# Designing a minibinder against flagellar protein FliL

The most distinctive residue of this site is an arginine flanked by phenylalanines, on a strand near the target's C terminus. The target is the flagellar protein FliL from Pirellulales, and the binder is a 91-residue minibinder.

Target sequence: MPDAEKLNAARWSSVVMALLTCALAGCYDTAALVKARQDSRDLATMEEVDLGSYRITLPHELGVATDRLIDFHVFGHVTRGDRQAIDDALRMRGAELRAKMLVEVRAMDPHTFEEAELGTLRKSIAEVINGTLGRQVVKHVGFFRFSFNTM

Starting binder: MRIAFIPGDNGSAAVKFRFGGERALIVRIRADNGPTLILYMRRPDEESLEIFSEDVERFLKKHPDKDPKLQRILRAVLFFLKFLLFLFSSS

Every structure and every verdict on binding here comes from computation, not measurement.

At the start, binder strand 3 and the following loop pair with that target strand: binder T36, I38, Y40 and R42 make backbone hydrogen bonds to target T150, F148, F146 and F144, respectively. Binder helix 1 covers the arginine, target R145, while helix 2 touches the target's N-terminal region. Each mutant is made from the best design so far, called the template, and compared with it. All changes are in the binder.

## F17->D and M41->R

If F17->D and M41->R are introduced, the predicted verdict is a severe impairment of binding. Binder F17, on strand 1, rests against target L19, and M41, on strand 3, grazes target F144 and R145. The mutant has no reliable pose. Aspartate may spoil a hydrophobic contact, or the new arginine may repel target R145, but the effects cannot be separated. Neither change is kept.

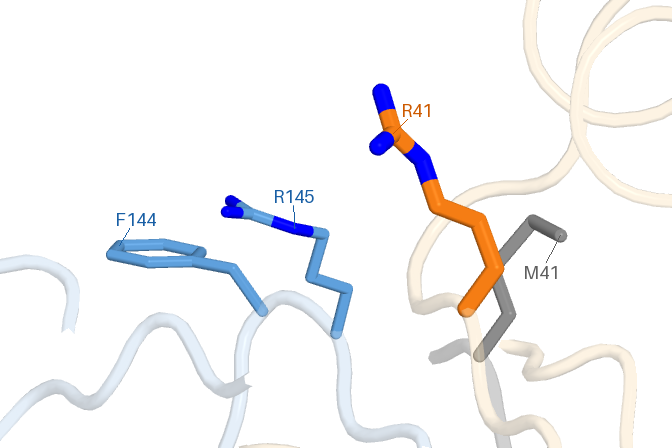
M41->R near target F144 and R145, with the old side chain in gray, the new one in orange and target residues in blue. The close-ups each come from a single predicted structure, whose polar contacts are dashed; only those that persist from model to model count as bonds in the text.

## I38->A and R42->M

If I38->A and R42->M are made, the binder is expected to bind far worse. Binder I38, on strand 3, lies against target E114, F146 and F148. Loop residue R42 forms a salt bridge with target E48 and leans on target F75 and F144. Alanine gives up bulk and methionine gives up charge, and either loss could explain why no convincing complex emerges. The template stays.

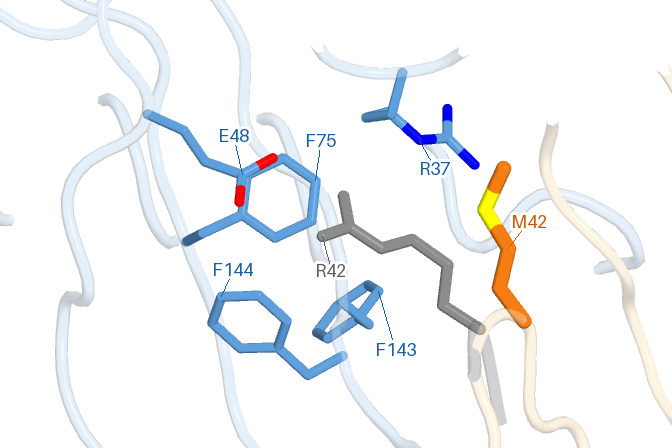
R42->M, laid onto the template's pose, with target R37, E48, F75, F143 and F144.

## R72->E

The change under evaluation is R72->E, and the mutant is predicted to bind about as tightly as the template. Binder R72, on helix 2, has no stable partner on the target. Glutamate there touches target W12, while binder F19 loses contact with target C27. These differences seem to cancel or matter little, and the change is not kept.

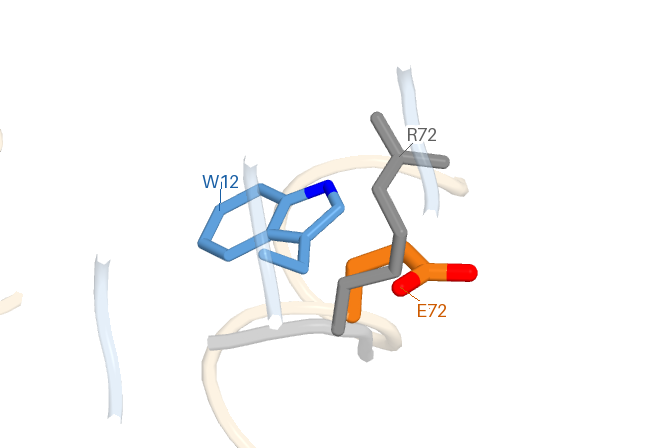
R72->E beside target W12.

## I38->N

Taken on its own, I38->N appears to disfavor binding in the prediction. Asparagine retains the backbone bond to target F148, still touches target F146 and adds a hydrogen bond to the backbone of target F113, but it loses isoleucine's packing against target E114 and F148. The pose moves, separating binder E47 and F52 from target R145, and binder F19 from target C27. A polar bond is probably poor compensation for hydrophobic coverage here, so I38 stays.

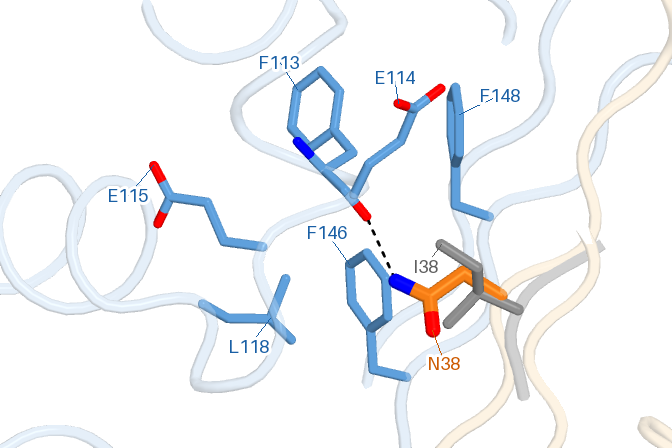
I38->N among target F113, E114, E115, L118, F146 and F148.

## I6->V and L39->N

The mutant carrying I6->V and L39->N is predicted to associate much less readily than the template. Binder I6 is a loop residue without a lasting target contact, whereas L39, in the middle of strand 3, sits against target S147. The mutant cannot be placed with confidence. Asparagine is polar and a poor strand former, making it the likelier cause, though neither change is tested alone. Both are dropped.

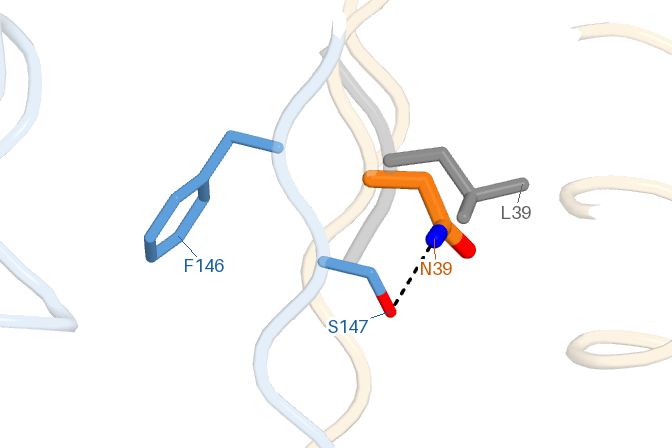
L39->N next to target F146 and S147.

## R42->Y

R42->Y is a large loss for predicted binding. Tyrosine could in principle pack against target F75 and F144, but it cannot replace the salt bridge to target E48, and no dependable pose results. This matches the earlier mutant containing R42->M and suggests that the position needs arginine's positive charge and reach. R42 is retained.

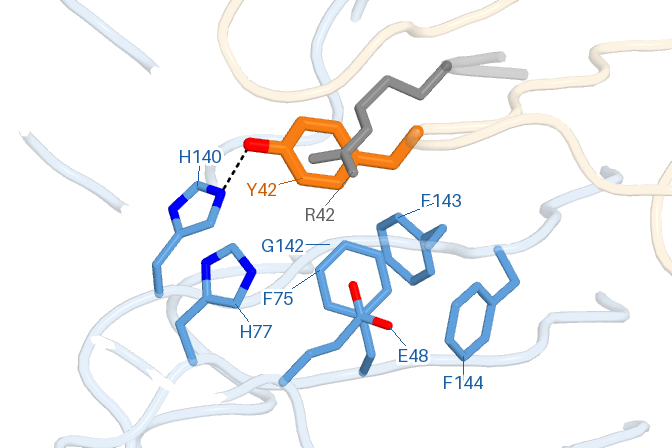
R42->Y with target E48, F75, H77, H140, G142, F143 and F144.

## F52->L

If F52->L is introduced, the computed verdict is improved binding. Binder F52, on helix 1, presses against target R145 and F146, while leucine only brushes target F146 and S147. Binder Y40 now reaches target R145, although binder T36 loses its hydrogen bond to target E114 and binder F19 leaves target C27. The smaller side chain may let its neighbors settle better around the target strand. This mutant becomes the template.

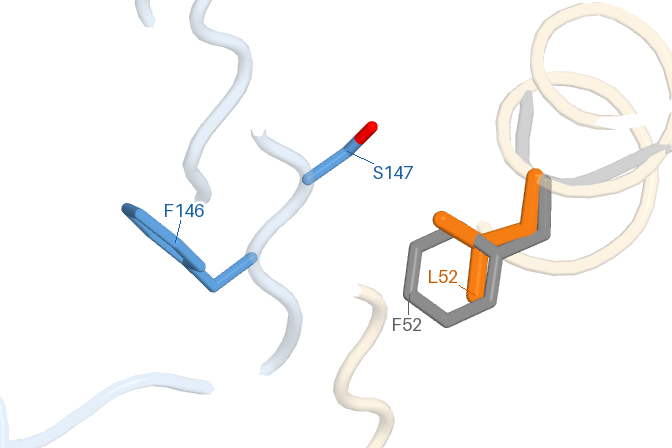
F52->L near target F146 and S147, with the old binder laid onto the new pose.

## P35->N

If P35->N is made, the binder is predicted to bind better. Binder P35, early in strand 3, hardly reaches target T150. Asparagine contacts both target T150 and M151, in a shifted pose where binder T36 no longer lies against target F148. Replacing proline frees the backbone and restores an amide hydrogen, which may help the strand follow the target's C terminus. The change joins F52->L in the template.

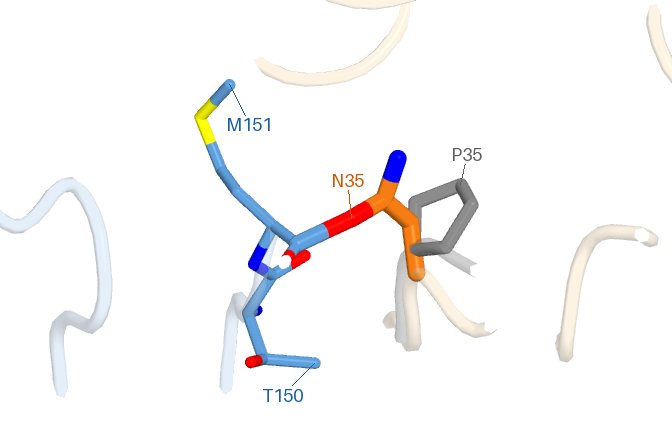
P35->N with target T150 and M151, the old binder overlaid on the new pose.

## T36->Y and R72->D

Here the changes are T36->Y and R72->D, and the mutant is modelled as a looser binder than the template. On strand 3, tyrosine keeps threonine's backbone pairing with target T150 and adds packing against target R68, F148, N149 and T150. Position 72 has no steady contact before or after. As the pose shifts, binder N35 and K62 gain hydrogen bonds to target T150 and M151, respectively, but binder Y40 leaves target R145.

The bulky ring may improve the end of the interface at the expense of its center, though the aspartate could also contribute. Neither change is kept.

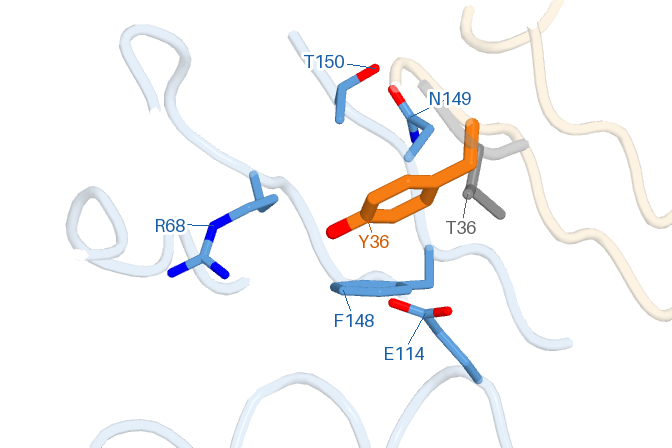
T36->Y among target R68, E114, F148, N149 and T150.

## L70->V

By itself, L70->V appears neutral for predicted binding. Neither leucine nor valine at this helix 2 position holds a contact with the target. The pose moves, but the smaller hydrophobic side chain seems to be tolerated. The template is unchanged.

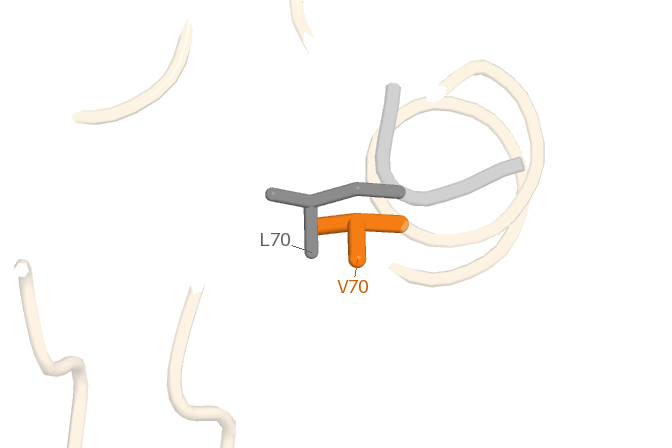
L70->V, with no target residue close enough to be drawn.

## Y40->T

The Y40->T mutant is expected to associate about as readily as the template. Binder Y40, on strand 3, lies against target F143 and R145. Threonine gives up that packing but keeps the backbone bond to target F146. Since threonine suits strands well, a reasonable inference is that pairing matters more here than the ring. The template keeps Y40.

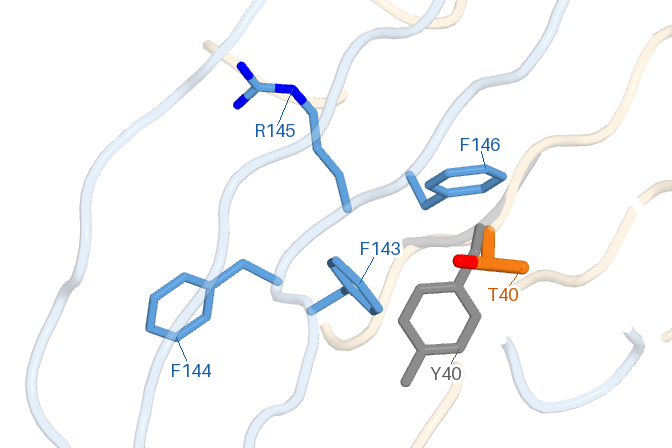
Y40->T alongside target F143, F144, R145 and F146.

## F5->E and R72->L

Together, F5->E and R72->L are neutral for computed binding. Binder loop residue F5 touches target A116 in the template, and glutamate loses that contact. Leucine at 72, unlike arginine, meets target W12. In the shifted pose, binder R23 forms a salt bridge with target E117 and binder F79 meets target V16. Gains and losses may balance, and neither change is carried forward.

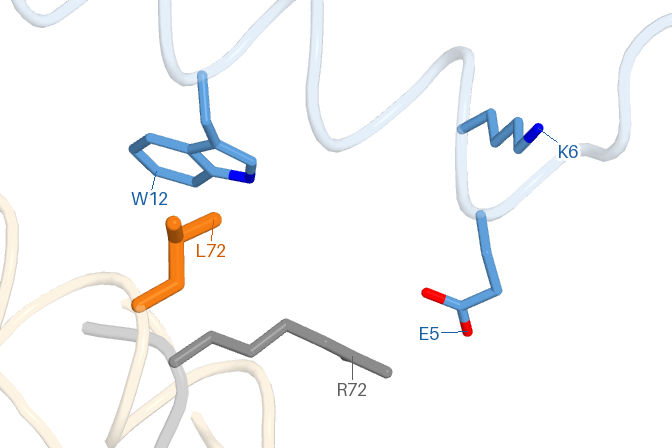
R72->L with target E5, K6 and W12.

## K62->R

If K62->R is introduced, the predicted verdict is essentially no change in binding. Both side chains reach from helix 1 to target M151, as one might expect of similarly long, positive residues. The pose adjusts and binder N35 stops packing against target T150, with no evident cost. K62 stays.

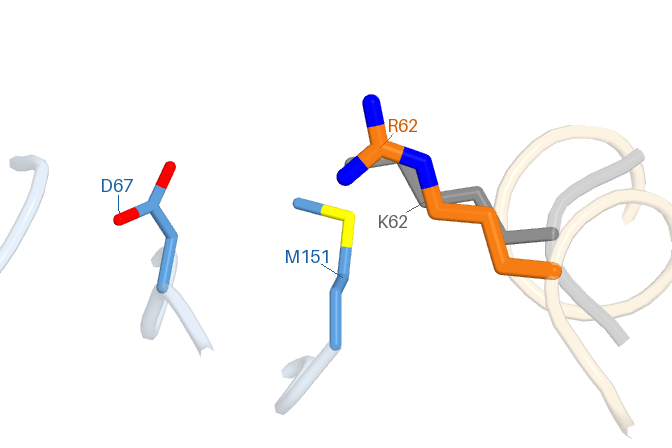
K62->R near target D67 and M151.

## A76->E

With A76->E, the binder is expected to bind about equally well. This helix 2 position has no persistent target contact as alanine or glutamate, even though the pose moves. The added charge apparently finds no partner, and the change is left out.

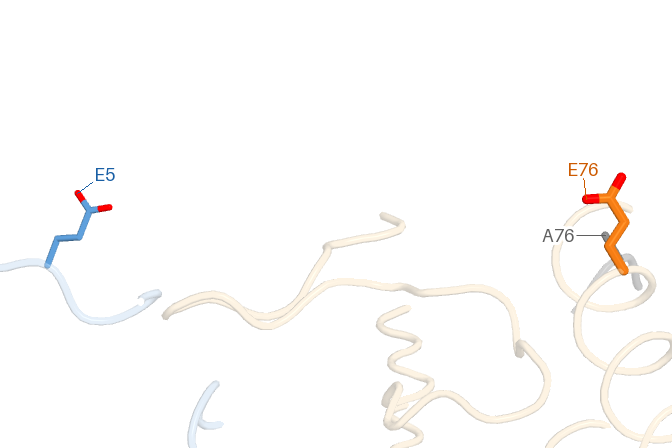
A76->E with target E5.

## I26->R and F88->V

The pair under evaluation is I26->R and F88->V, and the mutant is a tighter predicted binder than the template. Binder I26, on strand 2, makes no steady target contact, but arginine forms a salt bridge with target E117 as the pose shifts. Position 88, on helix 2, engages the target in neither form. The salt bridge is the more plausible explanation, although no mutant isolates it. Both changes enter the template.

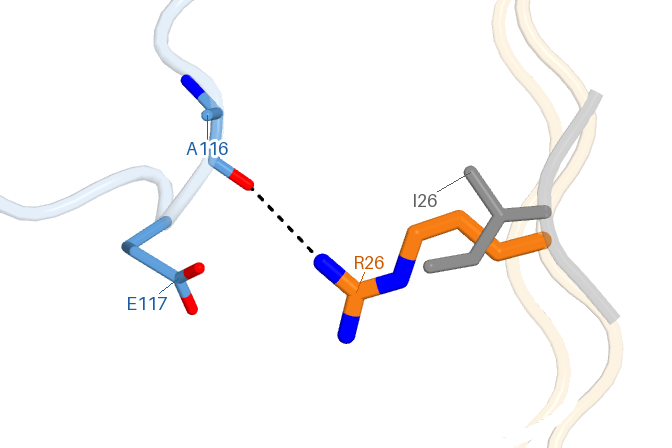
I26->R near target A116 and E117, with the old binder laid onto the new pose.

## T36->K

Taken alone, T36->K appears to weaken modelled binding. Lysine preserves threonine's backbone bonds to target T150 and adds packing and a salt bridge with target E114, while binder L39 gains contact with target S147. However, binder R30 loses its own salt bridge to target E114. Lysine may simply displace a better-placed partner, so T36 stays.

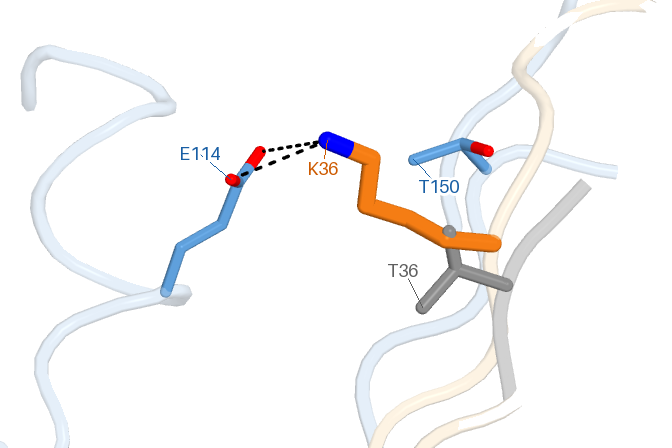
T36->K with target E114 and T150, the old binder overlaid on the new pose.

## The design with I26->R, P35->N, F52->L and F88->V

The best design overall carries these four changes and is predicted to bind far better than the starting binder, with a confidently modelled interface.

Final sequence: MRIAFIPGDNGSAAVKFRFGGERALRVRIRADNGNTLILYMRRPDEESLEILSEDVERFLKKHPDKDPKLQRILRAVLFFLKFLLFLVSSS

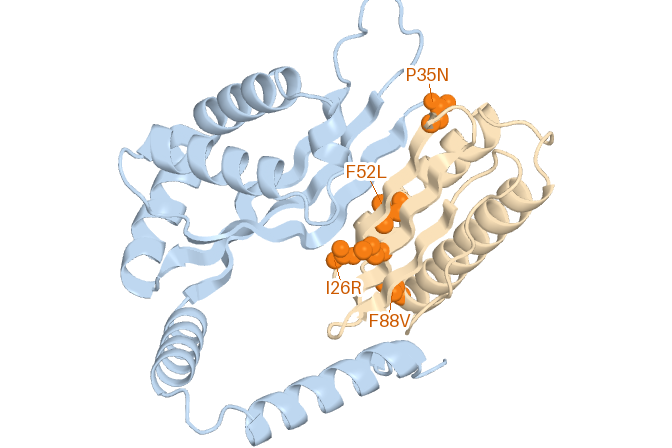
The whole final complex, with the target in pale blue, the binder in pale orange and side chains that differ from the start as orange spheres.

## What this target wants from a binder

The predictions favor a binder strand paired with target F144 through T150. Along it, they prefer a substantial hydrophobic side chain at binder position 38, covering target F146 and F148, and arginine at 42, facing target E48. Asparagine does better than proline at 35, threonine suits 36, and 40 accepts tyrosine or threonine. Leucine at 39 is probably worth keeping too.

On binder helix 1, the favored design surrounds target R145 with E47, S48 and I51, pairs D55 with target R55, and uses leucine rather than phenylalanine at 52. On binder strand 2, R26 and R30 supply positive partners for target E117 and E114, while R28 bonds to the backbone of target E114.

The predictions argue against a polar residue at binder position 38, loss of the arginine at 42, and a lysine at 36 that competes for an already paired glutamate. Less certainly, because they come in pairs of changes, aspartate at 17, tyrosine at 36, alanine at 38, asparagine at 39 and arginine at 41 are also best avoided.